# Recognition of a UVR domain-containing protein by a two-helix minibinder

The surface covered by this binder has two chemical characters. One part is a largely hydrophobic stretch of helices, rich in leucine and phenylalanine, and the other is a polar patch marked by arginines. Both belong to a UVR domain-containing protein from the Rhizobium/Agrobacterium group.

Target sequence: MYLWKRENGFTYQQRIPVSVEFQFGKSPIRVNLGPLPAAAARKRAIILSGAAMRMMDDPTMTRETLAHSLKALNAELQELHRRHFPLGLRVTSRIQQAEEFEAEGDFEAAKVYRREAKELAAQKASLKDFKQRLQTIADALSRDSVAWEAERDTFQSVVRTLGSLGGAGSISSNSTYSAAPASTSRISG

Starting binder, 65 residues: RRRRRRRDDDERRRDREFDRRFREFLRKVRKLLRRILFMSRNGGSARSIRRWIEYALRYMNANMF

Computed backbone of the complex, before any changes:
């Protein structure tokens, strides 16, 4: 593990394989991850490691560019982490809002929030399925060097599902729930 | 009512930010996968293709969508 916990956060250390020391030097490259939960830091380290290995396969890459690219990638990932709003939290938020409207007796508003929760849950399930299908292809390729040609059509099918991920469950900023109580006309009940 | 109005405004902003981030995330993933298809047509090895698919998966998991 090339991840070190410090008082104020984590530091990632990228080892330089002996085979490319002539190109990148012997000393490791360090990237300060800052304060992150341990699970997030481990995921970050895996991504940085994969990117570094890919870049070190490029014979034109320099140590300076490699170090800069890893730090830039970390900064991008840190911004995404800081602004994350995962689909699961959006589903939970919609359900909680529906429950609040039900407690107030506004069942029409609650129905819309429950519909949105269902759409977001479907989007979350589709993203999970997409990732699982890609993992299955990667696992197949690790077992058989000729499997790519057999998996290529499956891979193309998986790539096509990406478009439906972008369309399903997208929330337009429709503000019909801004609590405009024009529906007070249903008081005849 | 003020609490609900502020909450609704904040949620709309976060929803728009999520939608922008999610579209950019999907665009980057699509670009990676299309590059894998191009690499396959230009003699990329199964090991290299697997490594790039695994990288795409790690990228997706790090975004925590």
């Amino acid at each position: 593990m090339y991840l070190w916990k410090r008082e104020n956060g984590f530091t990632y250390q990228q080892r330089i394989p002996v085979s490319v020391e002539f190109q990148f030097g012997k000393s490791p490259i360090r990237v300060n991850l800052g304060p992150l939960p341990a699970a997030a830091a481990r995921k970050r380290a895996i991504i940085l490691s994969g990117a570094a290995m890919r870049m070190m396969d490029d014979p034109t890459m320099t140590r300076e560019t490699l170090a800069h690219s890893l730090k830039a990638l970390n900064a991008e990932l840190q911004e995404l982490h800081r602004r994350h709003f995962p689909l699961g939290l959006r589903v939970t938020s919609r359900i909680q809002q529906a429950e609040e409207f039900e407690a107030e007796g506004d069942f029409e508003a609650a129905k819309v929030y429950r519909r949105e929760a269902k759409e977001l849950a479907a989007q979350k399930a589709s993203l999970k399925d997409f990732k699982q299908r890609l993992q299955t292809i990667a696992d197949a390729l690790s077992r058989d060097s000729v499997a790519w040609e057999a998996e290529r059509d499956t891979f193309q099918s998986v790539v096509r599902t990406l478009g439906s991920l972008g369309g399903a469950g997208s929330i337009s900023s429709n503000s019909t729930y801004s609590a405009a109580p024009a529906s007070t006309s249903r008081i005849s009940g | 009512r003020r609490r609900r109005r502020r909450r609704d405004d904040d949620e709309r902003r976060r929803d728009r930010e999520f939608d922008r981030r999610f579209r950019e995330f999907l665009r980057k993933v699509r670009k990676l996968l299309r590059r894998i298809l191009f690499m396959s047509r230009n003699g990329g090895s199964a090991r290299s293709i697997r490594r790039w698919i695994e990288y795409a998966l790690r990228y997706m998991n790090a975004n925590m969508f």

The binder's first helix sets Glu11, Asp15 and Asp19 against the target's Arg90 and Arg94, then runs on toward target Phe130, Phe155 and Leu162. Its second helix returns past target Trp148, Leu134 and Lys131.

Every structure and outcome here is computed by a predictive model, and none is measured. Each variant is made from the best design so far, the incumbent, and its edits are carried forward only if it improves on that design.

## E54M+L57I

In the binder's second helix, Glu54 grazes target Ala138, while Leu57 rests against target Lys131, Leu134 and Gln135. With both edits, the complex is predicted to be less stable. Met54 settles onto target Gln135 and Ala138, but Ile57 loses Lys131 and the binder shifts. Isoleucine branches close to the backbone and may fit this site less well.

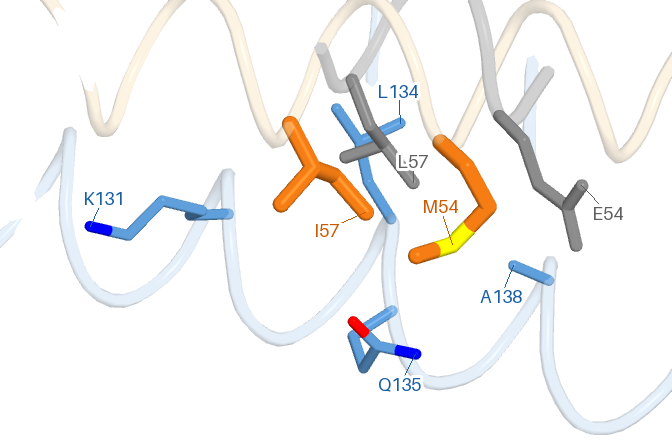
E54M and L57I beside target Lys131, Leu134, Gln135 and Ala138, with old side chains gray, new ones orange and target residues blue. Only one of the repeated predictions is pictured each time, with dashes for its possible hydrogen bonds; some don't hold up in repeat predictions, and the text doesn't count them.

## R7Y+R14A

Arg7, in the binder's opening loop, forms a salt bridge with target Glu100; Arg14, in the first helix, has no steady partner. The predicted effect on binding is about neutral, so the incumbent stays. Tyr7 lies against target Gln97 in a shifted pose, suggesting that the bridge is dispensable or that ring packing compensates for it.

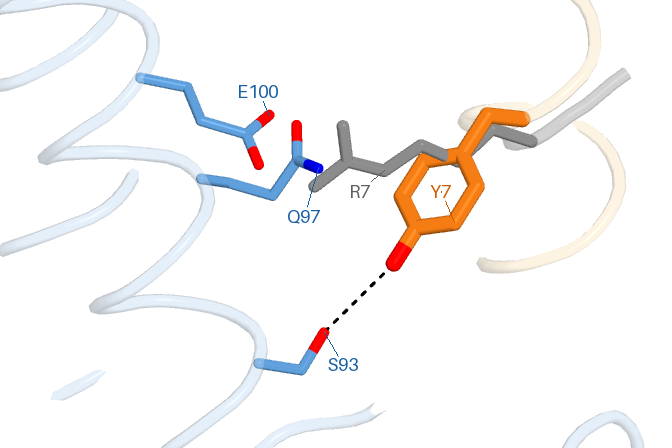
R7Y with target Ser93, Gln97 and Glu100.

## E17D+Y59M

Binder Glu17, in the first helix, brushes target Arg83; Tyr59, in the second, makes no lasting contact. The modelled interaction loses much of its strength against the incumbent. Neither new residue engages the target, and the binder shifts onto target Phe85. The contacts do not explain the loss, though aspartate's low helix propensity may contribute.

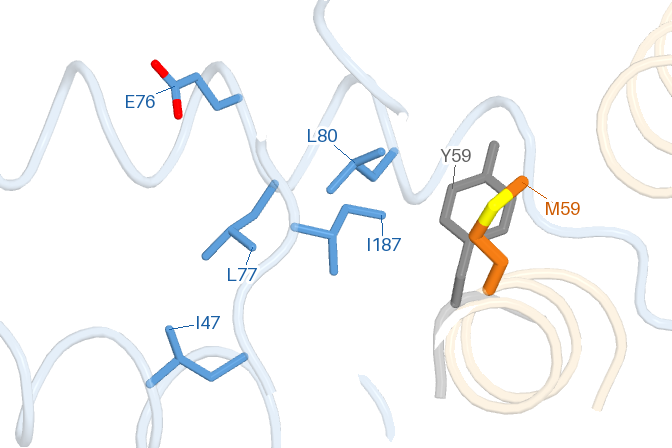
Y59M with target Ile47, Glu76, Leu77 and Leu80.

## F22A+L57M

Phe22, midway along the binder's first helix, meets target Gln123, and Leu57 spans target Lys131, Leu134 and Gln135. Given these edits, the complex is expected to be far less stable. The binder cannot be placed reliably, so its new contacts are unknown. Removing a large ring and reshaping the leucine may weaken the packing of both helices.

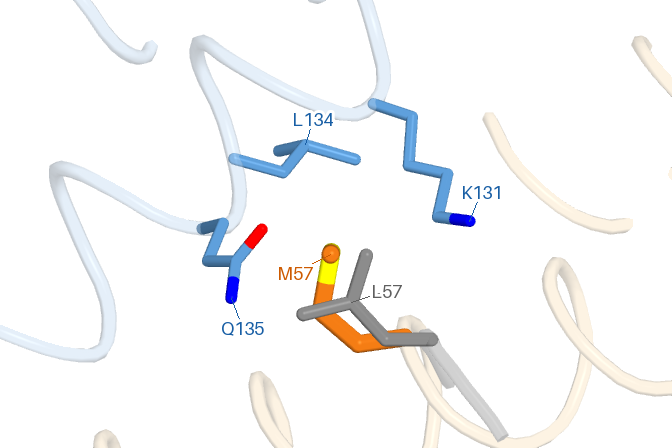
L57M with target Lys131, Leu134 and Gln135.

## E17D+S40M

Binder Glu17 lightly touches target Arg83, while Ser40, late in the first helix, lies against target Trp148 and hydrogen-bonds to it. Predicted binding moves sharply downward. Asp17 has no partner, Met40 lies on target Arg152 and Phe155 instead, and distant salt bridges to target Arg90, Arg94 and Glu104 break. The longer side chain may lever the helix out of place, although E17D could share the blame.

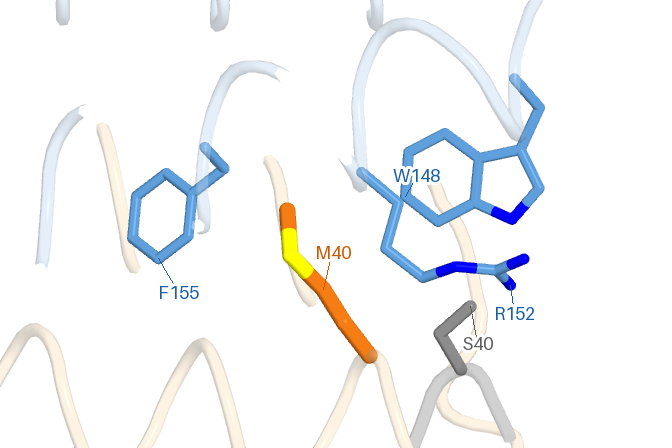
S40M with target Trp148, Arg152 and Phe155.

## L57Y+N61S

Binder Leu57 and Asn61, a helical turn apart, both hold target Lys131, one by packing and the other by a hydrogen bond. The computed interaction is far weaker than the incumbent's, and no dependable arrangement emerges. Tyrosine may be too bulky for the site, or serine too short to reach the lysine.

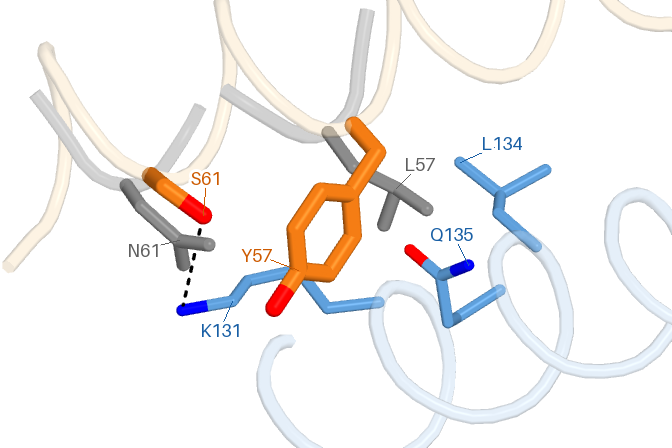
L57Y and N61S with target Lys131, Leu134 and Gln135.

## R1F+L57K

Arg1, at the binder's tip, has no steady contact, whereas Leu57 covers target Leu134 and its neighbours. If the binder acquires these edits, the predicted complex is much less stable. Its geometry is uncertain, but Lys57 would plausibly bring a positive charge onto a nonpolar spot beside the target's own Lys131.

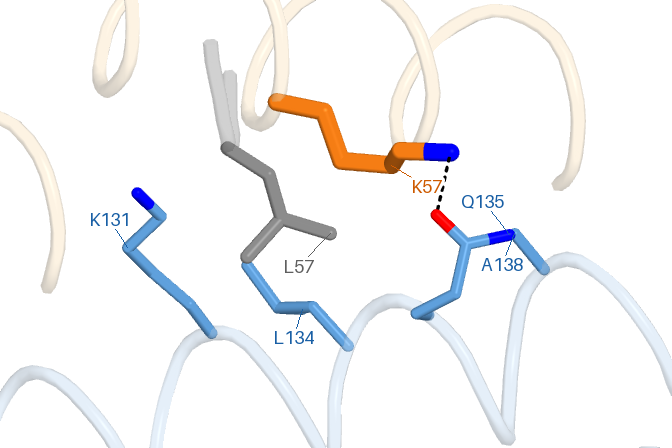
L57K with target Lys131, Leu134, Gln135 and Ala138.

## R7V+R58L

Binder Arg7 pairs with target Glu100, and Arg58, in the second helix, has no regular partner. The predicted direction for binding is steeply down, with no trustworthy placement of the binder. Since tyrosine is tolerated at position 7, the lost bridge alone seems an unlikely cause, and the known contacts leave the result unexplained.

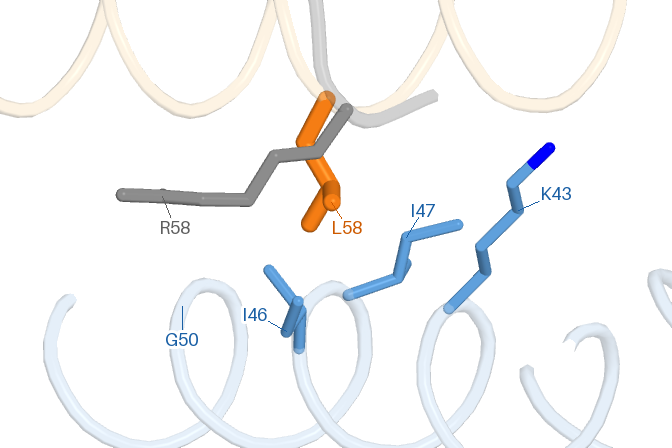
R58L laid onto the earlier design's pose, with target Lys43, Ile46, Ile47 and Gly50.

## S40Y+F65W

Binder Ser40 hydrogen-bonds to target Trp148, and the terminal Phe65 makes a backbone hydrogen bond with target Leu87. In the model, this variant's interaction falls far short of the incumbent's. Its contacts cannot be read with confidence. Both edits add bulk, and crowding at position 40 would agree with the variant containing S40M.

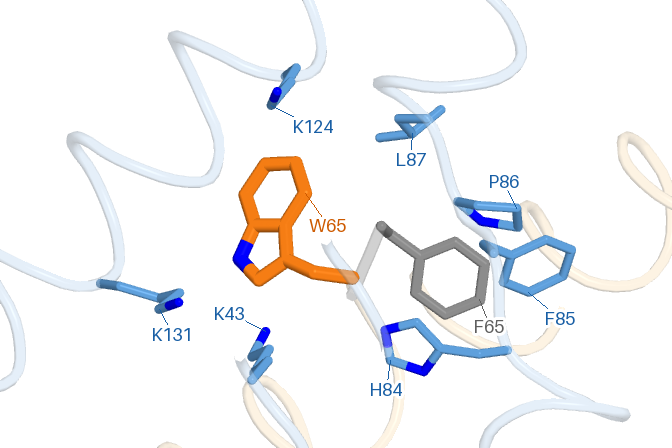
F65W with target His84, Phe85, Pro86 and Leu87.

## L37E+L57M

Leu37, in the binder's first helix, sits on target Phe155 and Gln156, and Leu57 on target Lys131, Leu134 and Gln135. With this pair, the complex is computed to be far less stable, and no clear binding mode appears. Burying glutamate against an aromatic ring is probably costly, but its effect cannot be separated from that of L57M.

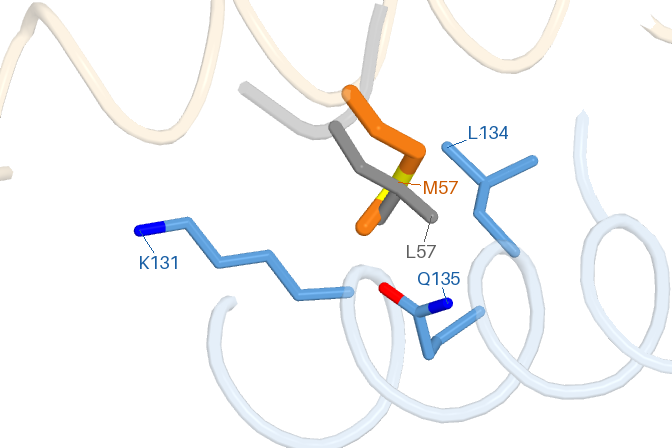
L57M beside target Lys131, Leu134 and Gln135.

## R30Q+R41E

Along the binder's first helix, Arg30 leans on target Leu162 and Arg41 has no steady contact. Predicted binding stays about level, and neither edit is kept. The pose shifts, with Gln30 retaining target Leu162 and adding Ile171, while Glu41 remains unengaged. Position 30 probably packs through its methylene groups, which glutamine also supplies.

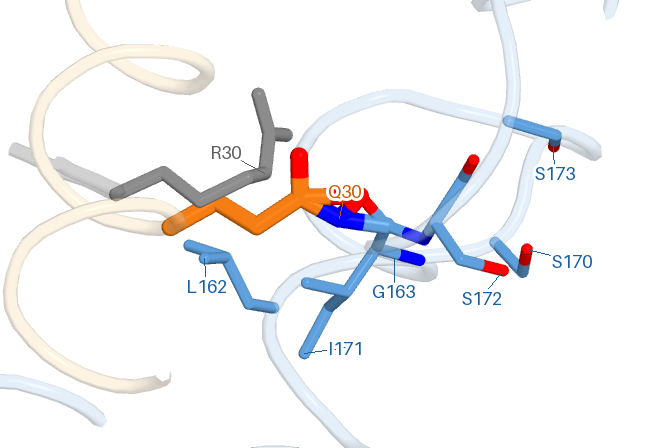
R30Q with target Leu162, Gly163 and Ile171.

## D15W+R58W

Binder Asp15 bridges target Arg90 and Arg94, while Arg58 has no lasting contact. The interaction is predicted to lose considerable strength against the incumbent. Trp15 lies against target Arg90 but cannot balance its charge, binder Glu11 loses its bridge to target Arg94, and Trp58 finds no partner. Lost charge pairing is a likely cause, though both variants that replace Arg58 fare poorly.

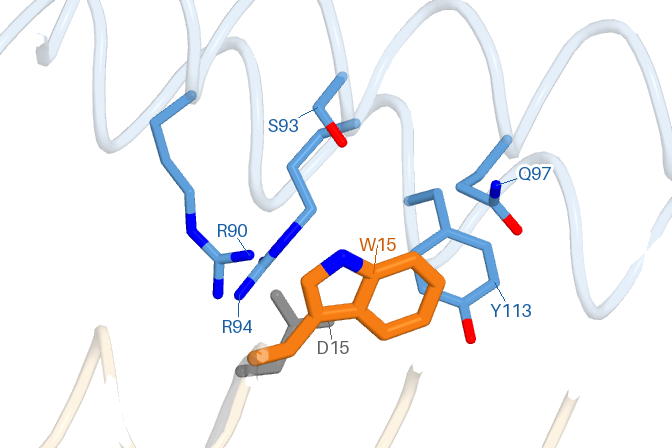
D15W with target Arg90, Arg94 and Gln97, the old binder laid onto the new pose.

## R14L+D19S

In the binder's first helix, Arg14 is unengaged and Asp19 forms a salt bridge with target Arg90. Once these edits are made, the modelled complex is less stable. Neither new residue holds the target, and binder Glu11 again loses its bridge to target Arg94. As alanine is tolerated at position 14, the missing carboxylate is the likelier cause.

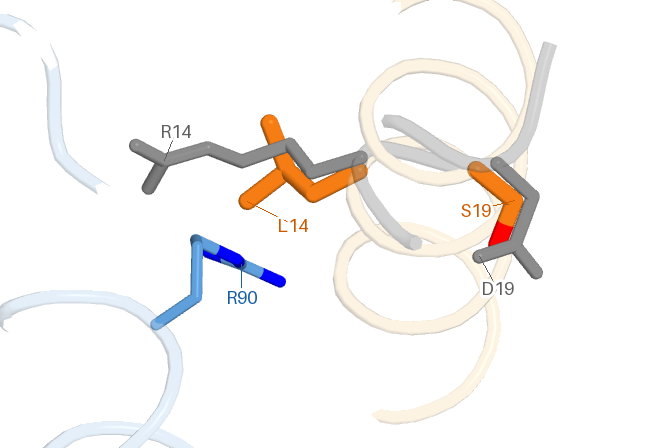
R14L and D19S with target Arg90, the old binder laid onto the new pose.

## D19T+L33Y

Binder Asp19 pairs with target Arg90, and Leu33, farther along the same helix, nestles against target Phe155 and Val159. Expected binding drops steeply, and the binder's position is unresolved. Threonine cannot form the salt bridge, and tyrosine's rigid ring and hydroxyl may suit the hydrophobic site poorly.

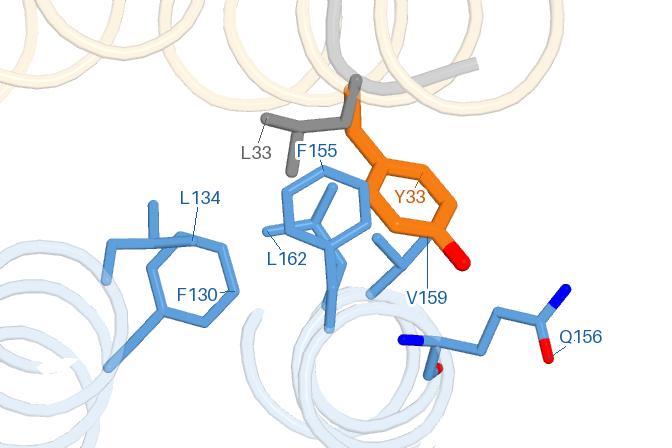
L33Y laid onto the earlier design's pose, with target Phe130, Leu134, Phe155 and Val159.

## E11N+F22M

Binder Glu11 hydrogen-bonds to target Ser93 and Gln97 and pairs with Arg94; binder Phe22 meets target Gln123. The predicted interaction is weaker than the incumbent's. Asn11 only skims target Ser93 and Gln97, while Met22 moves to target Leu87 and Leu127. The shorter, neutral asparagine may give up more than the new packing returns.

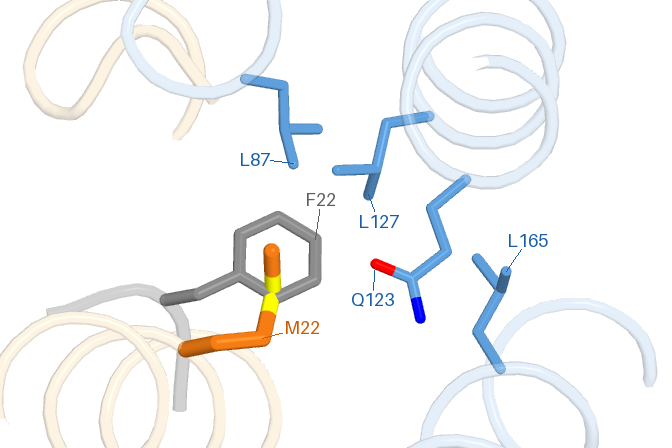
F22M with target Leu87, Gln123, Leu127 and Leu165.

## E17M+L33M

Binder Glu17 just reaches target Arg83, and Leu33 contacts target Phe155 and Val159. With both methionines, the complex is predicted to be more stable, and this variant becomes the incumbent. Met33 keeps the leucine's partners and adds target Phe130 and Leu134, while binder Phe25 gains target Leu127. A flexible, unbranched chain probably fills the site better. Met17 has no steady contact, but unlike aspartate it favors a helix and may also contribute.

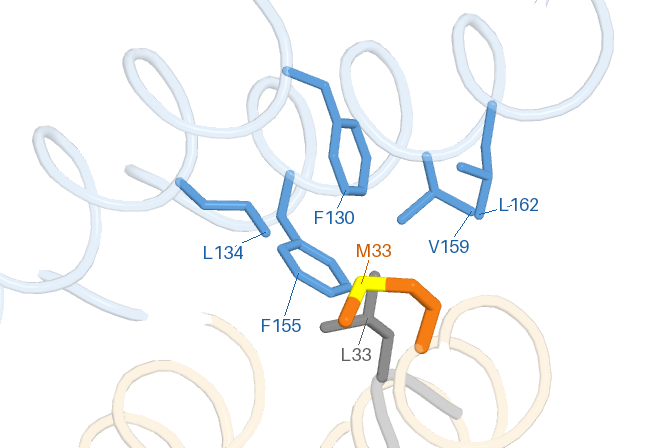
L33M with target Phe130, Leu134, Phe155 and Val159.

## S40G+F65D

In the new incumbent, Ser40 still hydrogen-bonds to target Trp148, and Phe65 only grazes target Phe85, Pro86, Leu87 and Leu127. Predicted binding moves upward, and both edits are kept. Gly40 scarcely meets target Trp148, and Asp65 merely brushes target His84. As the binder shifts, its Arg21 gains target Arg82 and the His84 backbone, and its Phe22 gains target Phe85, while links to target Glu104 and Ser93 are lost. Smaller side chains may let the binder settle better, though neither edit is tested alone.

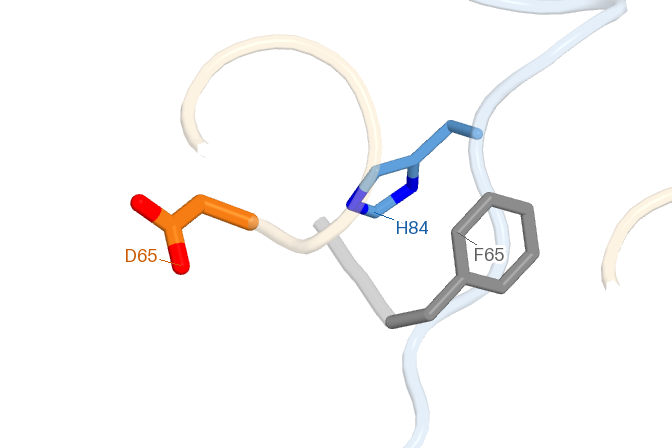
F65D with target His84, the old binder laid onto the new pose.

## E17M+L33M+S40G+F65D

The best design overall carries these four edits. It is predicted to bind far better than the starting design, and its interface is modelled with confidence.

Final binder: RRRRRRRDDDERRRDRMFDRRFREFLRKVRKLMRRILFMGRNGGSARSIRRWIEYALRYMNANMD

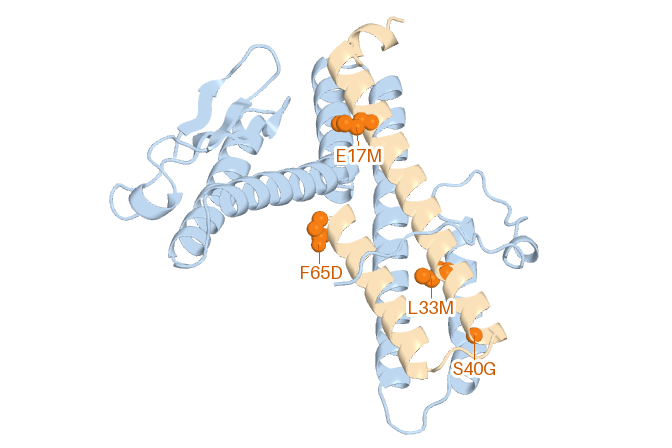
The whole final complex, with the target pale blue, the binder pale orange and side chains that differ from the start as orange spheres.

## What the target wants from a binder

Because the edits come in pairs, preferences at single positions are inferences. At the polar patch, the predictions favor carboxylates at binder positions 15 and 19, facing the target's Arg90 and Arg94, and glutamate at 11, within reach of target Gln97. Nearby, binder Phe18, Phe22 and Phe25 gather around target Phe85, while binder Arg21 hydrogen-bonds to the adjoining target backbone.

Along the hydrophobic stretch, they favor nonpolar side chains of a particular shape: methionine at binder position 33, among target Phe130, Leu134, Phe155 and Val159, and leucine at binder positions 37 and 57. A small residue suits position 40, beside target Trp148, and position 65 needs no aromatic ring.

The predictions argue against bulk at binder position 40, tyrosine at 33, charge at 37 or 57, aspartate at 17, and loss of the ring at 22 or the acids at 11, 15 and 19. They also favor leaving binder Leu57 alone, since every variant that replaces it fares worse, even with isoleucine or methionine.